The binder covered a surface made of an N-terminal strand, a neighbouring helix and the C-terminal tail of its target, a RimJ/RimL family N-acetyltransferase from Stakelama. Nothing here was measured in the laboratory; all structures and effects on binding are computational predictions.

Target sequence: MFVRTKRLTLRPGWIEDAPELARAIGQWDVVKNLSRAPWPYTLGHAEQFLSSERVPSEGLMIVAPQDEGARIVGCVGLRPIAGSGWELVYWIVPDCHGRGYATEAAGGLIEFAREVLRLPQIEAGFHVENPASGRVLQKLGFEPTGERRISPCLARGEPVETIRLRKVLKDEAAPGPCSIRIAA

Starting minibinder, 66 residues: MKKEMEEFVDEIFDALDANGLDPTKFVVDFKNGEIIFIFADPGKLRPEQIEILEAIKREFERRLRR

Structure prediction before any mutation:
Amino acid sequence: MFVRTKRLTLRPGWIEDAPELARAIGQWDVVKNLSRAPWPYTLGHAEQFLSSERVPSEGLMIVAPQDEGARIVGCVGLRPIAGSGWELVYWIVPDCHGRGYATEAAGGLIEFAREVLRLPQIEAGFHVENPASGRVLQKLGFEPTGERRISPCLARGEPVETIRLRKVLKDEAAPGPCSIRIAA
Amino acid sequence: MKKEMEEFVDEIFDALDANGLDPTKFVVDFKNGEIIFIFADPGKLRPEQIEILEAIKREFERRLRR
């Protein structure tokens, strides 16, 4: 699936992305806030991720235009979790922090999640040590559930505490599936 | 492959914009050689806009066959 926001394009990850993806995610300030990303992060890790089976909404490249083409500046996705739930995950390269990219990319994906994925709600969490992610989720309309969870952090080598949030997507007053399929 | 698909999809979004359709209101997807446009509020699309979407779809689907 492909989404365009004001400044960004969200697209599938392809195997040709592996060198650029490895350089983008392979920074401590990125992987220390992720659950399953190893440290050090290698080209082989990126290749394995990009070749793995994923649902269409999972692991989208966040692409920003440059003077000479386009750059991967992060990743965003909605992935299935235990109990028939779905979770928003994202990261942005450190040199692009503070530009509103996380909010913009995630907002773009969430806007259509009800129609494409037909989800009634989505979950998210942030490390207690990463309050900037909490602010992004709050801007996106996520609300704390009151749950705190101990979550894996492969890069740190020890579990970390996360704050859990939820966003309800089903709305009685909103238009239902507002998709237009242009028949072949 | 990657570069061709990026350029192809960029051209689809640019065609939406050039025809007065806000590209940020659409998801573009591909299924069985078909281009699928998903719009959050189809009740806001006028009949002439739907015709434009169908014309864009047909043109770009012809290019997929090439």

The binder's first helix lay across target Phe2, Arg4, Arg11 and Trp14, while its first strand made a backbone hydrogen bond with Phe2. Its second strand, the following loop and the second helix together reached target Phe112, Val116 and the tail. Each round altered the parent, meaning the best design so far.

The first round combined V28Y/D41E. Binder Val28 supplied the backbone hydrogen bond to target Phe2, whereas Asp41, in a binder loop, had no lasting contact. Predicted affinity was essentially unchanged, and the parent was kept. Tyr28 preserved the bond, which needs no particular side chain, and also leaned against Phe2. Meanwhile binder Phe13 traded target Phe2 and Val3 for Thr9, and binder Asp10 lost its salt bridge to target Arg4, so gains and losses may have cancelled.

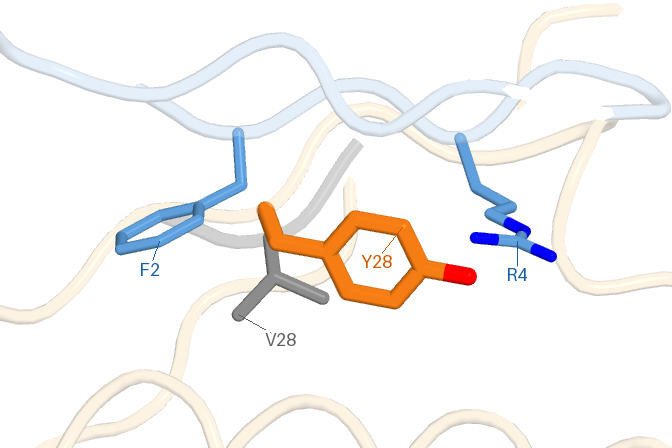
V28Y beside target Phe2 and Arg4, with the old side chain in gray, the new one in orange and target residues in blue. Dashes in these pictures mark polar contacts in a single prediction; a bond that most other predictions lack is treated as absent in the text.

Next, T24W/A40L enlarged two binder loop residues: Thr24, which rested on target Thr5, and Ala40, which rested on target Phe112. The result was a poorer predicted binder and was dropped. Trp24 only grazed target Arg4 and Thr5, Leu40 only grazed Phe112, Glu115 and Val116, and binder Pro42 left target Cys178. One or both sites may suit a small side chain better.

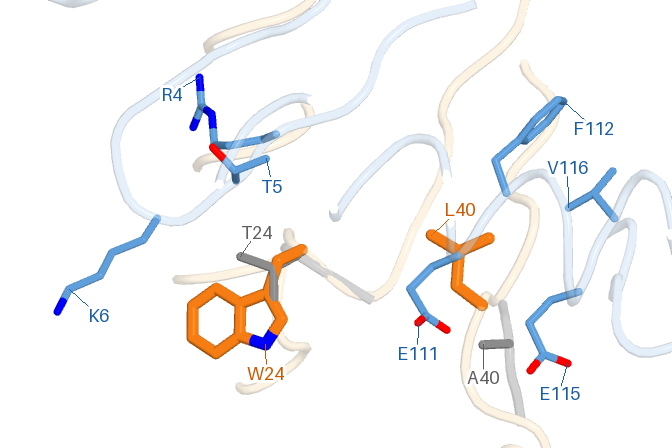
T24W/A40L with target Arg4, Thr5, Phe112, Glu115 and Val116.

E34D/K57Q involved the target's tail. Glu34, on the binder's second strand, touched target Ala184 and hydrogen-bonded to its backbone, and Lys57, on the second helix, did the same with Ile182. The variant tied with the parent and was not adopted. Asp34 lay against target Arg181, Gln57 merely brushed the tail, and binder Leu45 lost target Ile180. Both hydrogen bonds were gone, suggesting that they had contributed little.

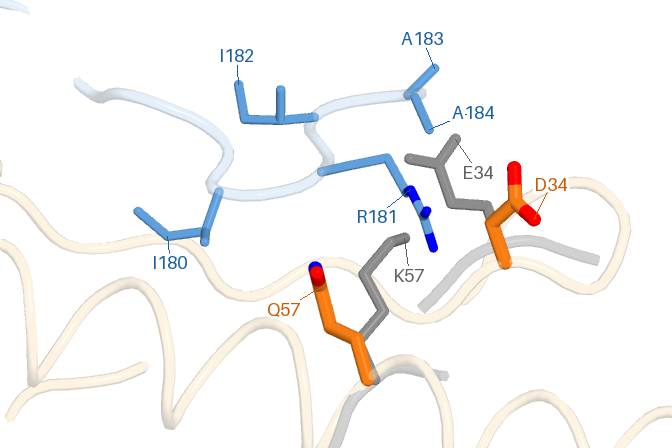
E34D/K57Q along the target's tail, from Ile180 to Ala184.

F30M replaced a ring on the binder's first strand that sat against target Phe2. The substitution was expected to leave affinity about where it was, so Phe30 stayed. Met30 also contacted Phe2, and a flexible hydrophobic chain apparently served as well as an aromatic one.

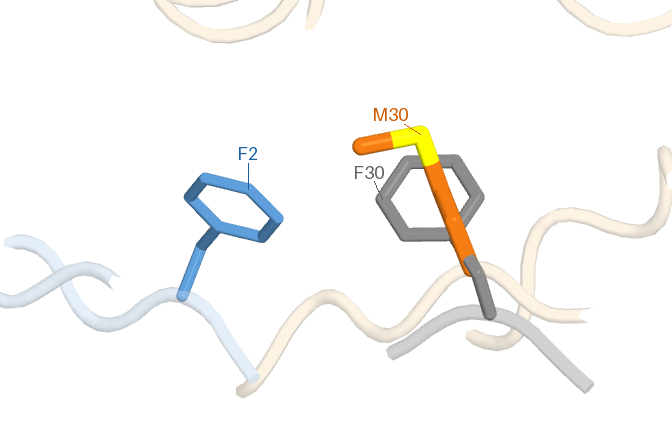
F30M next to target Phe2.

In F13L/F39L, two binder phenylalanines became leucines. Phe13, on the first helix, covered target Phe2, Val3 and Arg4, while Phe39, on the second strand, had only glancing contacts with the target's helix and tail. Predicted affinity was far lower, and the pair was rejected. Leu13 reached Arg4 alone, while Leu39 settled against target Ile180. Losing the broad ring at position 13 was the likelier cause, although the two substitutions were not tested separately.

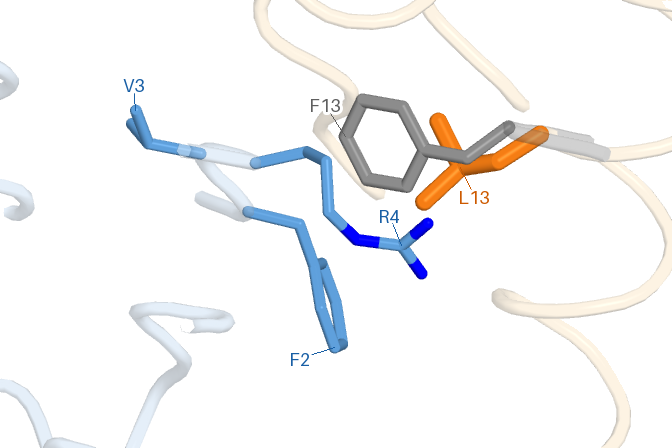
F13L with target Phe2, Val3 and Arg4.

L45Q put a polar amide in place of binder Leu45, a loop residue touching target Ile180. By the score it was neither superior nor inferior, and the parent remained. Gln45 had no persistent partner, another sign that contact with the tail mattered little.

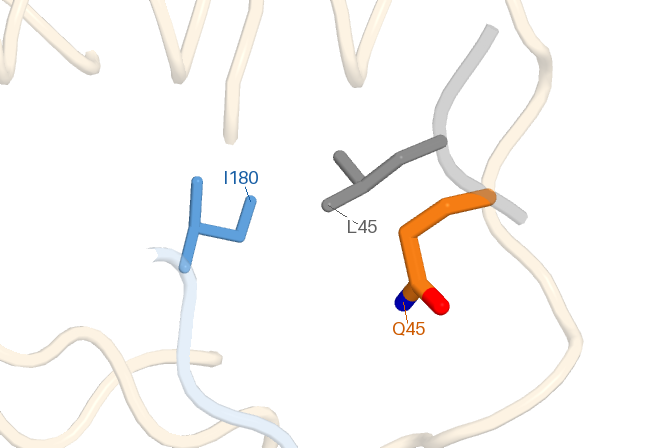
L45Q near target Ile180.

K2L changed the binder's N-terminal end, where Lys2 touched target Trp14, Glu16 and Asp17. The lysine formed a salt bridge with Asp17 but also lay near the positive charge of target Arg11. Predicted affinity hardly moved, and Lys2 was retained. Leu2 still met Trp14 and Glu16, while binder Glu54 lost target Ile182. Relief from repulsion may have offset the missing salt bridge.

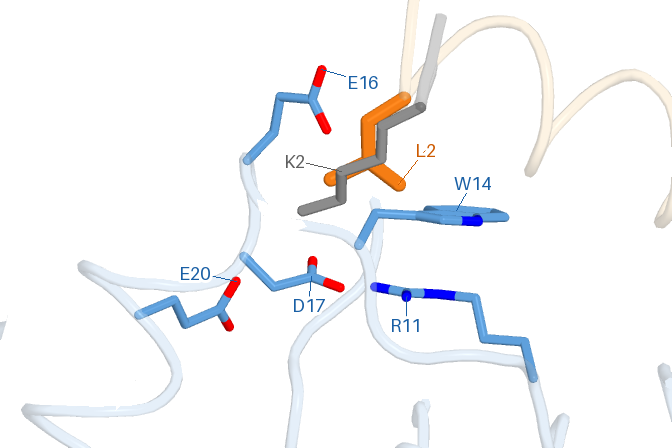
K2L among target Arg11, Trp14, Glu16 and Asp17.

E34D/L45I returned to binder Glu34 and Leu45, the partners of target Ala184 and Ile180. This gave a comparable predicted binder, which was not carried forward. Neither new residue held a contact, and binder Pro42 and Glu54 also let go of the tail. Much of that part of the interface thus seemed dispensable.

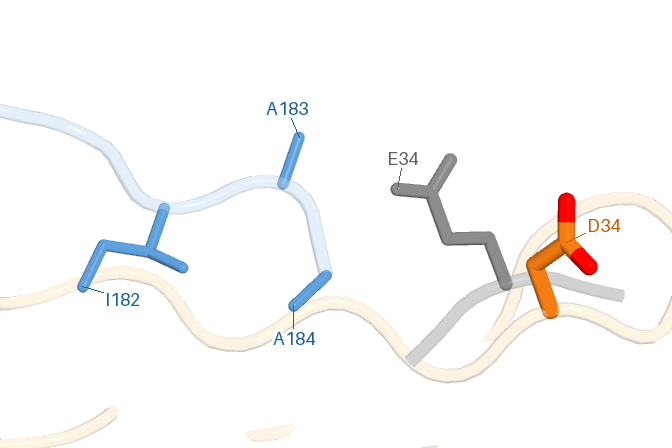
E34D with target Ile182, Ala183 and Ala184.

The ninth round paired E6I/F39H. Glu6, on the binder's first helix, lay against target Arg11 and Trp14 and formed a salt bridge with the arginine; binder Phe39 skimmed target Phe112, Glu115, Cys178 and Ile180. Predicted affinity was higher, and this variant became the parent. Ile6 kept both neighbours without the salt bridge, and His39 remained marginal to the interface. A hydrophobic side chain may fit the tryptophan ring and the arginine's aliphatic stem better than a carboxylate does, but the gain could not be assigned to either substitution alone.

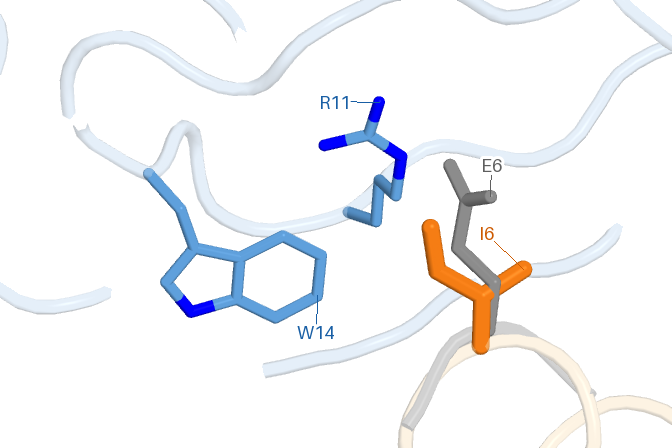
E6I against target Arg11 and Trp14.

On the new parent, K25D reversed the charge of a binder loop lysine that formed a salt bridge with target Glu111. It was expected to reduce affinity and was discarded. Asp25 made no stable contact, plausibly because an acid cannot pair with the glutamate and may be repelled by it.

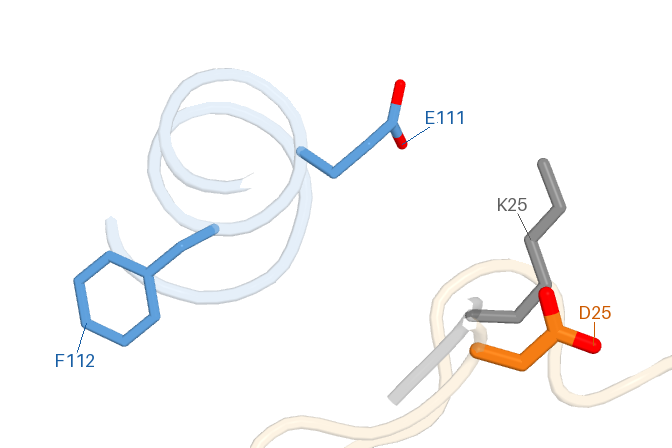
K25D near target Glu111 and Phe112.

D14S/E54Y altered both binder helices. Asp14 had formed a salt bridge with target Arg4, and Glu54 had scarcely reached target Ile182. The variant was level with the parent by the score and was set aside. Ser14 lost touch with the target, while Tyr54 lay against Ile182. Either the effects balanced or both were small.

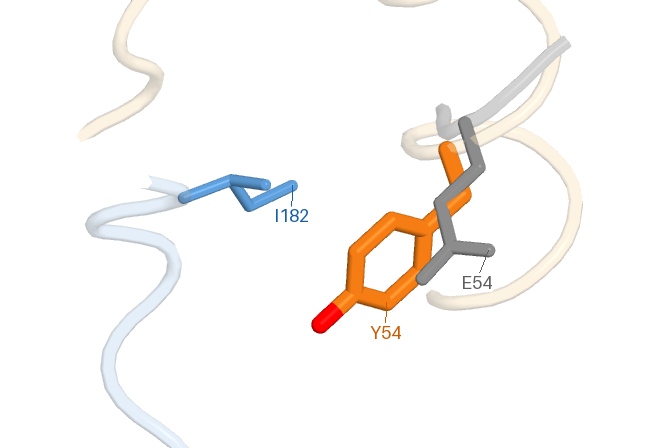
E54Y beside target Ile182.

F13K, a single substitution, placed a charge where the binder's ring covered target Phe2, Val3 and Arg4. It produced a much poorer predicted binder, and the parent stood. The complex could no longer be modelled reliably, so there were no new contacts to interpret. Lysine presumably gave up the ring's packing while bringing positive charge close to Arg4.

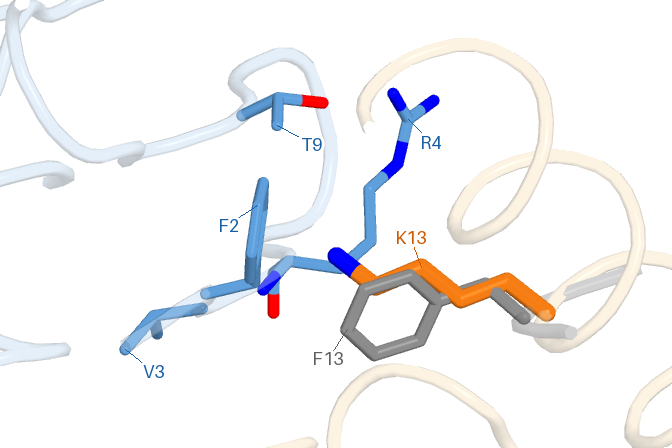
F13K with target Phe2, Val3, Arg4 and Thr9.

F13D/K25N put the opposite charge on that same patch and replaced the binder lysine paired with target Glu111. Predicted affinity fell steeply, and neither substitution was kept. Again the binder's placement was uncertain. K25N may have contributed, but with leucine, lysine and aspartate all appearing in far poorer variants, a need for the large hydrophobic ring explained position 13 better than charge did.

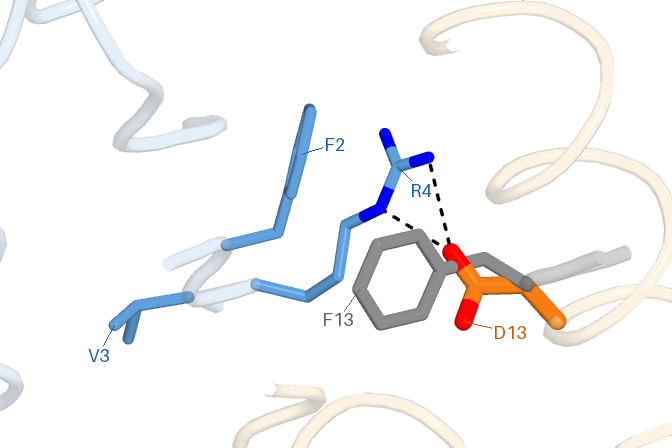
F13D with target Phe2, Val3 and Arg4.

E34I/P42E came next. In this parent, binder Glu34 lightly touched target Ala183 and Ala184, and binder Pro42 rested on Ile180. The variant was inferior by the score and was not retained. Yet Ile34 packed against both alanines, and Glu42 met target Pro177, Cys178 and Ser179, hydrogen-bonding to the Cys178 backbone. These added contacts did not explain the decline; one possibility is that the proline had helped hold its loop in shape.

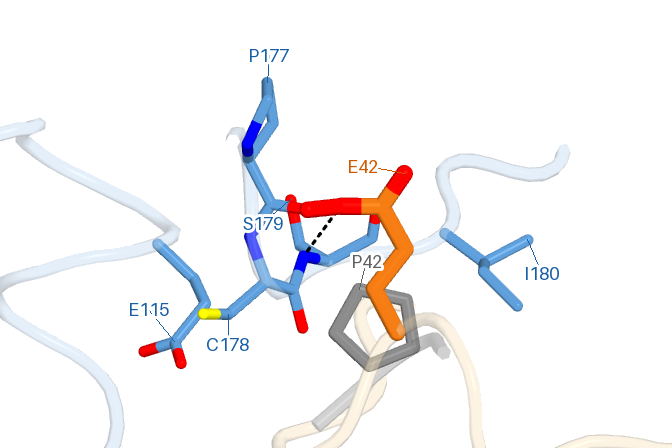
P42E with target Glu115 and the tail from Pro177 to Ile180.

I38S made a residue on the binder's second strand small and polar where it had contacted target Val116. The substitution was expected to enhance affinity and was adopted. Ser38 still touched Val116, and binder Lys2 lost target Glu16, so the contacts offered no clear explanation. A smaller side chain may have let the strand sit more comfortably against the target's helix.

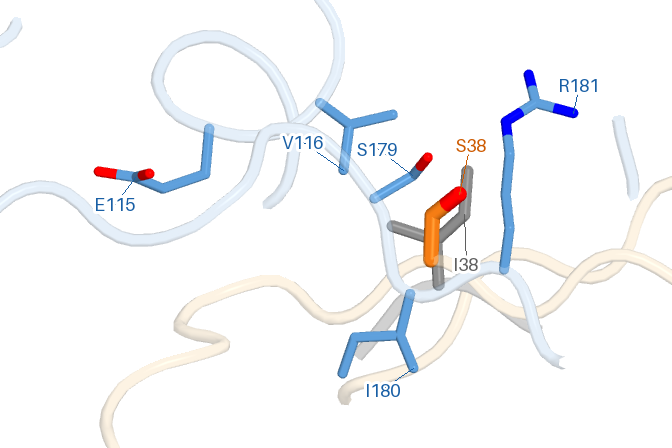
I38S with target Glu115, Val116 and Ser179 to Arg181.

The best design overall therefore carried E6I/I38S/F39H. It was a far better predicted binder than the starting design, with a confidently modelled interface that no longer included steady contacts with the target's tail.

Final sequence: MKKEMIEFVDEIFDALDANGLDPTKFVVDFKNGEIIFSHADPGKLRPEQIEILEAIKREFERRLRR

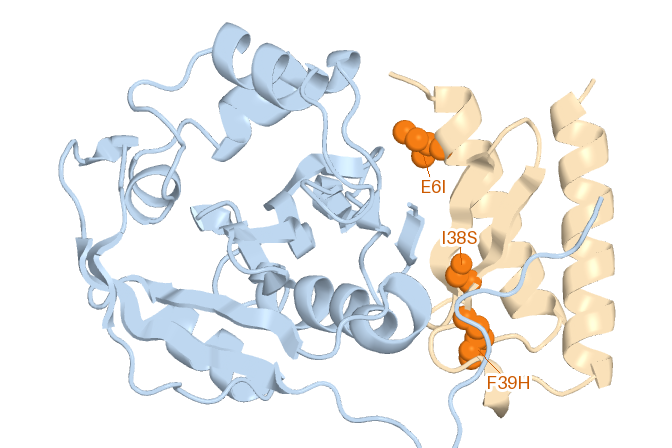
The final complex, with the target in pale blue, the binder in pale orange and the E6I/I38S/F39H side chains as orange spheres.

For this target, the predictions favored a binder anchored on the N-terminal strand. Binder Phe13 over target Phe2, Val3 and Arg4 was the most sensitive position. Around it, the backbone of binder residue 28 bonded to Phe2, position 30 accepted phenylalanine or methionine, and Asp10 and Asp14 paired with target Arg4, though each salt bridge was lost in one variant without net cost. At target Trp14, the preferred design offered hydrophobic Met5 and Ile6, the latter tested only together with His39. Against the target's helix, the predictions favored positive Lys25 opposite Glu111, small Ser38 on Val116, and possibly small Ala40 on Phe112. They argued against shrinking or charging binder Phe13, making position 25 acidic, enlarging positions 24 and 40 together, or combining E34I with P42E. Extra contacts with the target's tail brought no predicted benefit.